The target is ribosomal protein uL18, a component of the large ribosomal subunit. Its site is a face of β-strands with adjoining loops, offering aromatic and aliphatic side chains as well as polar groups and exposed backbone.

Target sequence: MARKGREQMRKIRHKRVRKGVAGTAERPRLCVYRSLRHIIVQAIDDDAGVTLAYASSLEEDVNGGGAVIGAKEIGKRIAERLKEKGITQVVFDRGGYRYAGRVAALANSAREGGLQF

Starting binder, a 66-residue helical minibinder: SLRRNIRETKGLIRKYERILRRAEEAKGNPEAARPYPAAFVEMNELMLRINQQELADFQAELAALQ

Backbone model:
Amino acid sequence: MARKGREQMRKIRHKRVRKGVAGTAERPRLCVYRSLRHIIVQAIDDDAGVTLAYASSLEEDVNGGGAVIGAKEIGKRIAERLKEKGITQVVFDRGGYRYAGRVAALANSAREGGLQF
Amino acid sequence: SLRRNIRETKGLIRKYERILRRAEEAKGNPEAARPYPAAFVEMNELMLRINQQELADFQAELAALQ
Repeated sequence: MARKGREQMRKIRHKRVRKGVAGTAERPRLCVYRSLRHIIVQAIDDDAGVTLAYASSLEEDVNGGGAVIGAKEIGKRIAERLKEKGITQVVFDRGGYRYAGRVAALANSAREGGLQF
Repeated sequence: SLRRNIRETKGLIRKYERILRRAEEAKGNPEAARPYPAAFVEMNELMLRINQQELADFQAELAALQ
């Protein structure tokens, strides 16, 4: 038990060392940020340190604000904005978020909009 | 509930404060700073301000109910 547990913990730690996998211009890192009232998504080229695309519930015409409905809209917008730049592949960075409902809604909407991750 | 919202918002504030502190500590070391490009730091600063405003709002709402 102790030996297998240590090996399993090493595999878990190794997988976690990859958290924050860097984005590139061709495959940017999709970072989700949320508050209780708002949700924001940013596509980052980590090598250049720049934002390639952005969408947030603070934008006009986002019904439902940062709720599930708004998260679906934001997922749709980020997918469209990235596709306009010829980008369809991303690295999804969930951070330490444990609130799956809105983050999941955004991710599903982004995939339906054509993003691969 | 407002009390749950206050608790969750405080947790988010602590998370963003920790991220920003780590980014500041990484300055001057390119390897340590790689996860914290300027664009990422700027958004975490914005999120800190948003959550601080929401915390104040929730606390005021709770006080008004008592």

All structures and binding changes here come from computer prediction, and none is measured in the lab. Each design is compared with the parent, the best design up to that point.

## Position 17

Q: What does E17→R do in the binder's first helix?

A: Predicted affinity is higher. Neither side chain makes steady contact with the target, so local contacts do not explain the gain. The pose shifts, and binder A38 forms a backbone hydrogen bond with target G49, suggesting an indirect effect of the charge reversal. This design becomes the parent.

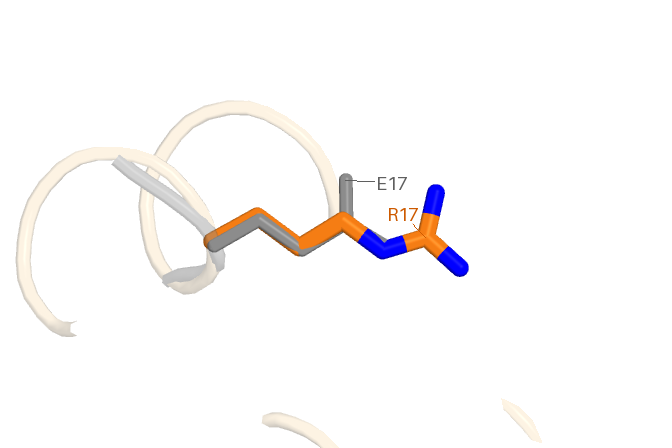
E17→R, with the old binder laid onto the new pose and no target residue near enough to draw; close-ups show old side chains gray, new ones orange and target residues blue. Only one of the repeated predictions is pictured each time, with dashes for its possible hydrogen bonds; the text counts only contacts that most of the models share.

## Threonine at 43

Q: How does M43→T, in the third helix, fare?

A: Predicted affinity is essentially unchanged. Methionine packs against target Y33, I40 and Q42; the shorter threonine keeps Y33 and hydrogen-bonds to Q42. Binder A39 loses its bond to Q42, and binder E54 its bond to target L36. Gains and losses may cancel, and the parent stays.

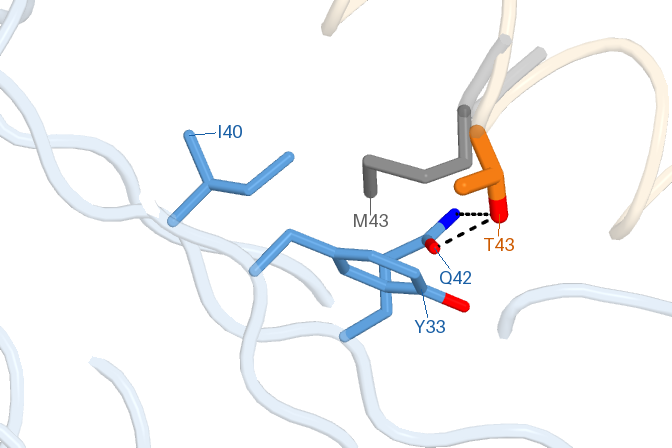
M43→T beside target Y33, I40 and Q42.

## Serine at 54

Q: What about E54→S, farther along that helix?

A: The mutation is predicted to diminish binding. Glutamate hydrogen-bonds to target S35 and the backbone of L36 and R37, and also rests against R37. Serine keeps only that packing, and a new contact between binder I50 and target S35 does not make up for it. A carboxylate suits the loop's backbone NH groups, which serine is probably too short to reach. The mutation is dropped.

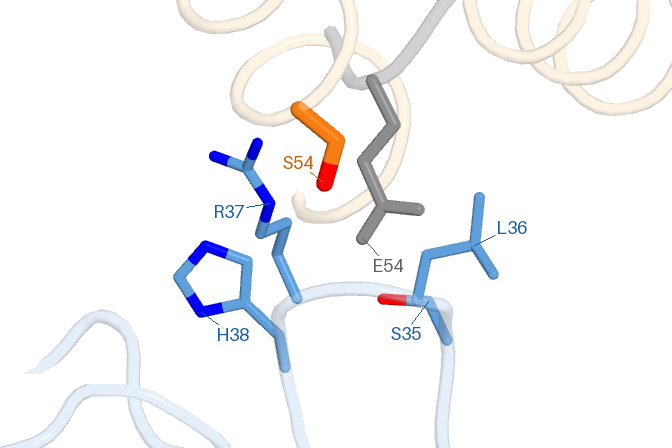
E54→S at the target loop of S35, L36, R37 and H38.

## Positions 37, 47, 54 and 57

Q: What happens with P37→Y, M47→L, E54→L and D57→Y together?

A: Predicted affinity is far lower, and the model cannot place the binder reliably. In the parent, binder P37 touches target G49, binder M47 lies on target Y33 and I40, and binder D57 grazes target R37. Leucine cannot supply E54's hydrogen bonds, a plausible cause, though no mutation is isolated here. The parent stands.

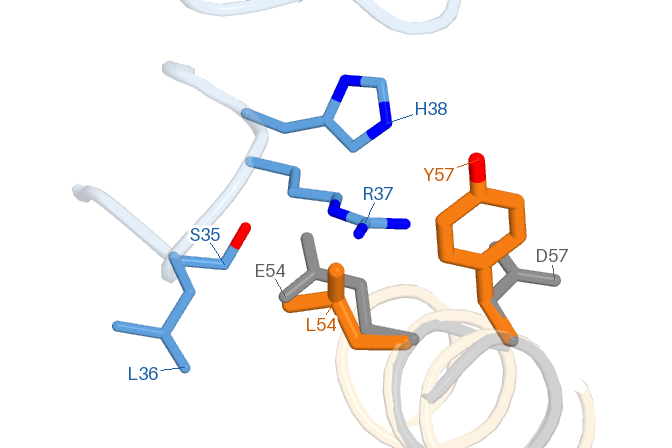
E54→L and D57→Y, laid onto the parent's pose near target S35, L36 and R37.

## Tyrosine at 43

Q: How does an aromatic ring, M43→Y, compare?

A: The predicted effect is neutral. Tyrosine packs on target Y33 but gives up I40 and Q42, and binder E54 again loses its bond to target L36. The position seems to accept bulk without rewarding it, and methionine stays.

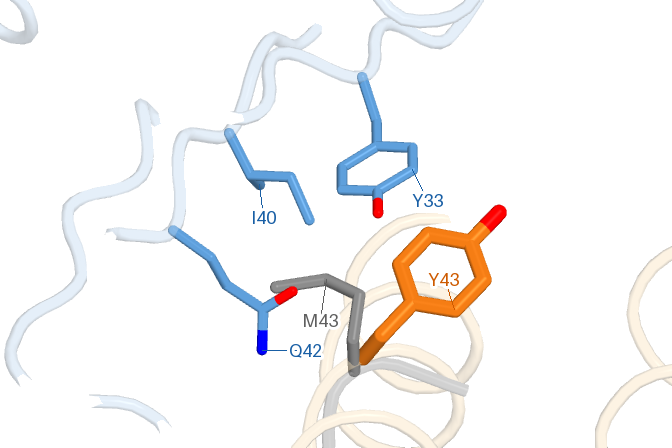
M43→Y beside target Y33, I40 and Q42.

## Position 39

Q: What follows from A39→L, early in the third helix?

A: The predicted effect is negative. Alanine sits against target V50, its backbone hydrogen-bonding to Q42 and G49. Leucine loses these contacts and packs on target I44 and G49 in a shifted pose. Binder A38 also loses its bond to G49, although L46, N51 and E54 find new contacts. The larger side chain probably holds the binder's backbone away from the strand. Alanine is retained.

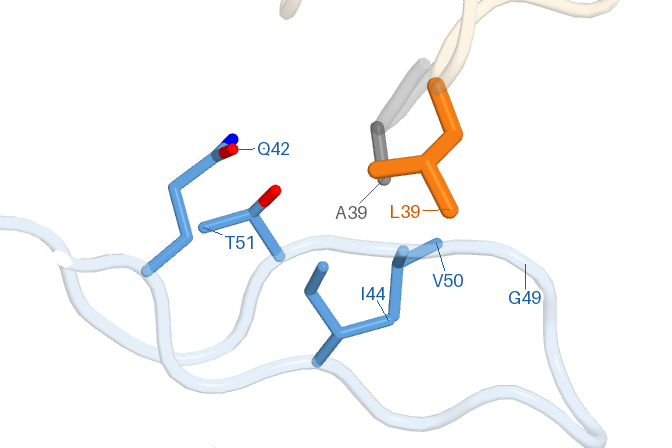
A39→L among target Q42, I44, G49 and V50.

## Positions 32, 39, 54 and 57

Q: How do A32→G, A39→L, E54→D and D57→N fare as a set?

A: They are predicted to diminish binding sharply, leaving no dependable pose. Binder A32 and D57 only brush the target in the parent. A39→L is already unfavorable alone, and aspartate keeps E54's charge with less reach, so both ends of the interface may suffer. None is kept.

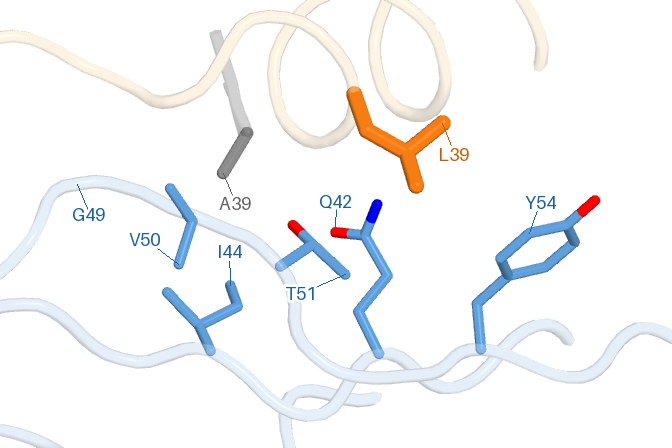
A39→L near target Q42, I44, G49 and V50.

## Position 37

Q: What does P37→Y do alone, in the loop before the third helix?

A: Predicted affinity holds about level. Proline touches target G49, while tyrosine spreads over I44, G49 and V50. The pose shifts: binder E8, Y16 and M47 gain contacts, but A38 and A39 lose their backbone hydrogen bonds. Extra packing appears to be traded for polar contacts, and the parent is unchanged.

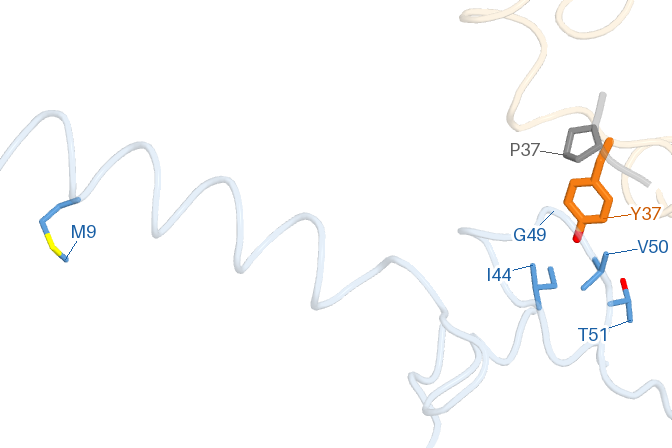
P37→Y beside target I44, G49 and V50.

## Positions 34, 50, 54 and 58

Q: What comes of the binder mutations R34→E, I50→F, E54→Q and F58→M?

A: The predicted effect is strongly negative, with the binder's placement uncertain. In the parent, binder R34 has no steady contact, I50 packs on target H38, I40 and L58, and F58 covers target L36 and R37. Reshaping both hydrophobic contacts while removing E54's charge may undo the fit around this loop. The set is discarded.

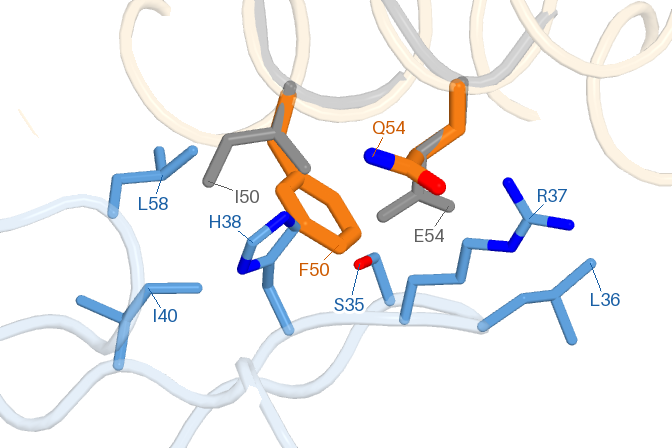
I50→F and E54→Q, laid onto the parent's pose near target S35, R37, H38, I40 and L58.

## Positions 31, 43, 50 and 54

Q: What about E31→I, M43→L, I50→A and E54→I?

A: Predicted affinity is much lower, and no convincing complex emerges. Binder E31 has no steady contact to lose, whereas M43 packs on the target's strands. Alanine removes most of I50's packing surface, and isoleucine cannot make E54's side-chain hydrogen bonds. Either could contribute, and the parent remains.

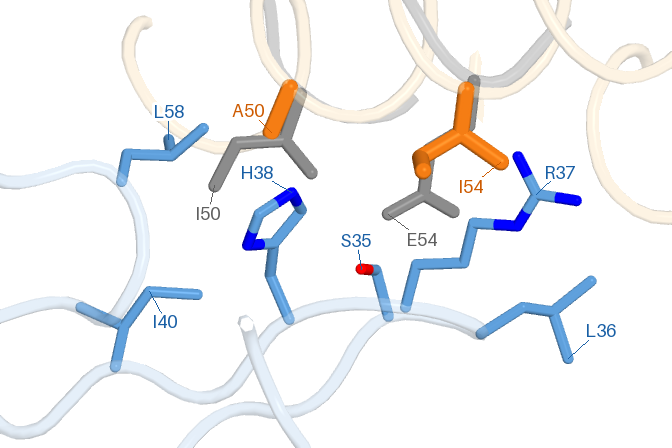
E54→I and I50→A, laid onto the parent's pose near target S35, R37, H38, I40 and L58.

## Positions 34, 35, 37 and 51

Q: How does the binder respond to R34→K, P35→A, P37→L and N51→D?

A: A large negative effect is predicted, and the pose is unresolved. In the parent, binder P35 and P37 touch target M9 and G49 respectively, and binder N51 grazes target S35. Losing both prolines could loosen the loop, but these light contacts do not identify a cause. Nothing carries forward.

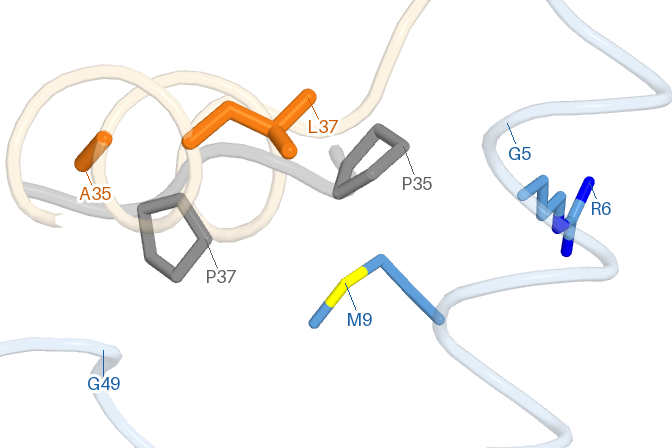
P35→A and P37→L, laid onto the parent's pose near target R6, M9 and G49.

## Leucine at 43

Q: What does M43→L do by itself?

A: Predicted binding is about the same. Leucine keeps only the packing on target Q42. Binder Y16 and N51 gain hydrogen bonds to target Y33, while binder E54 loses its bond to target L36. Neighbors seem able to compensate for changes here. The parent keeps methionine.

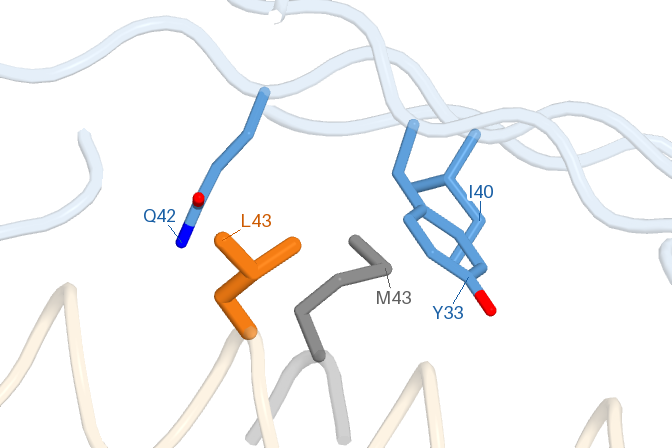
M43→L beside target Y33, I40 and Q42.

## Positions 37, 39, 47 and 51

Q: What is the result of P37→K, A39→V, M47→D and N51→F?

A: This combination is predicted to diminish binding greatly, and the model settles on no trustworthy pose. Valine may crowd the close approach of binder A39 to the strands. Aspartate puts a charge where binder M47 packs on target Y33 and I40. These explanations cannot be separated, and the set is dropped.

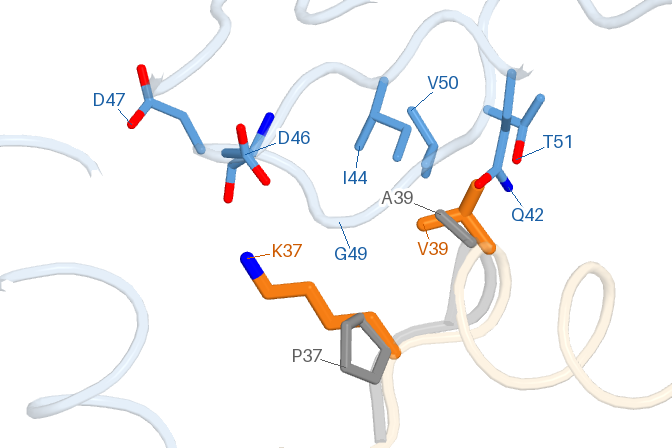
A39→V and P37→K, laid onto the parent's pose near target Q42, I44, G49 and V50.

## Positions 8, 31, 43 and 54

Q: Where do E8→R, E31→V, M43→Q and E54→V lead?

A: Predicted affinity is far lower, without a reliable binding arrangement. In the parent, binder E8 only skims target L36, and position 43 has tolerated varied replacements. Losing E54's hydrogen bonds to the loop is the likeliest cause, though unproven. The parent stays.

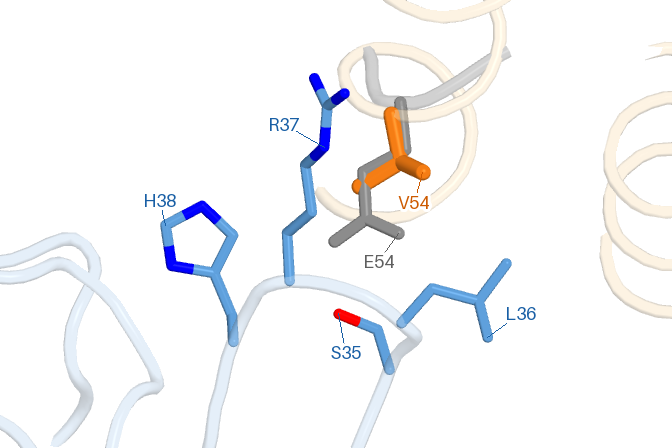
E54→V, laid onto the parent's pose near target S35, L36 and R37.

## Positions 30, 40, 45 and 51

Q: What do P30→E, F40→M, E45→R and N51→T do together?

A: They are predicted to boost binding. Binder positions 30 and 45 have no steady contact before or after, and 51 still grazes target S35. Unlike phenylalanine, M40 lightly touches target R29, Y33, Q42 and I44.

The pose shifts to engage the first helix: binder E8 packs on target L36, L12 on target S35, and Y16 hydrogen-bonds to the backbone of target R34. Binder A38, E42 and L46 lose contacts. The repositioning may help, but no single mutation can be credited. All four enter the new parent.

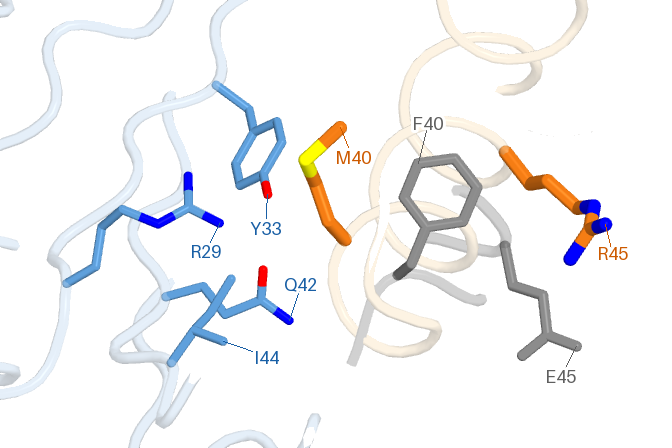
F40→M and E45→R, with target R29, Y33, Q42 and I44.

## Positions 32, 42, 43 and 44

Q: How do the binder mutations A32→K, E42→K, M43→T and N44→Q fare?

A: The predicted effect is positive. Neither lysine makes steady contact, nor do the residues they replace. Binder T43 gives up methionine's contact with target Y54 but keeps Y33, I40 and Q42, adding a hydrogen bond to Q42. Binder Q44 packs on target Y33, which the shorter asparagine only brushes. Binder L46 and I50 gain packing on target I40 and H38 respectively.

M43→T alone is neutral in the earlier parent, so the gain may depend on its companions or the changed background. All four are kept.

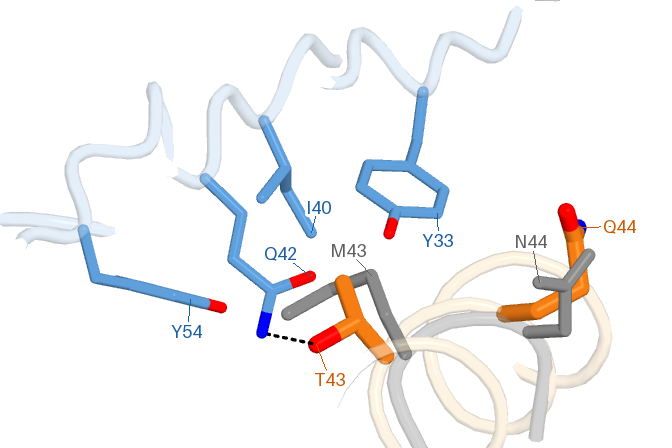
M43→T and N44→Q beside target Y33, I40, Q42 and Y54.

## The resulting binder

That design is the best overall, with a confidently modelled interface and far higher predicted affinity than the start. It carries E17→R, P30→E, A32→K, F40→M, E42→K, M43→T, N44→Q, E45→R and N51→T.

Final sequence: SLRRNIRETKGLIRKYRRILRRAEEAKGNEEKARPYPAAMVKTQRLMLRITQQELADFQAELAALQ

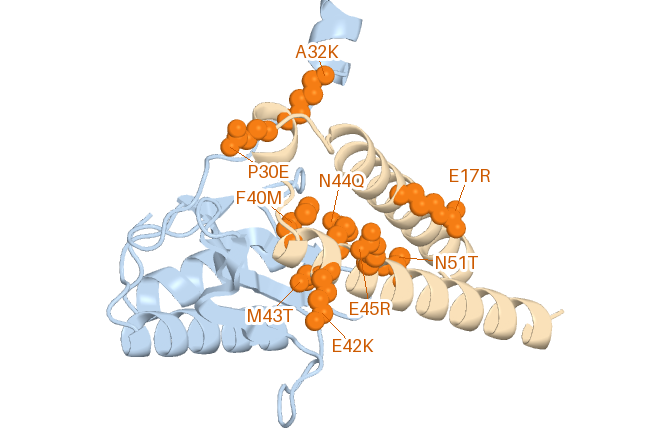
The final complex, with the target pale blue, the binder pale orange and side chains that differ from the start as orange spheres.

## What the target wants

The predictions favor glutamate at binder position 54, hydrogen-bonding to the target's S35–R37 loop, and a small residue at 39, letting the backbone approach target Q42. Position 43 is permissive, with threonine offering both packing and a hydrogen bond beside Q44's contact with target Y33.

In the final model, hydrophobic binder residues L46, M47, I50 and F58 cover target Y33, I40, L58 and the loop, while acidic D57 and E61 form salt bridges with target R37. From the first helix, N5 and L12 pack on the loop, K15 bonds to the backbone of target G95, and Y16 engages target R34 and Y97. None of these is tested singly, so their individual importance is inferred.

The predictions argue against shortening E54 to serine or enlarging A39 to leucine. Every combination that alters either position loses its pose, as does the one removing both loop prolines, P35 and P37.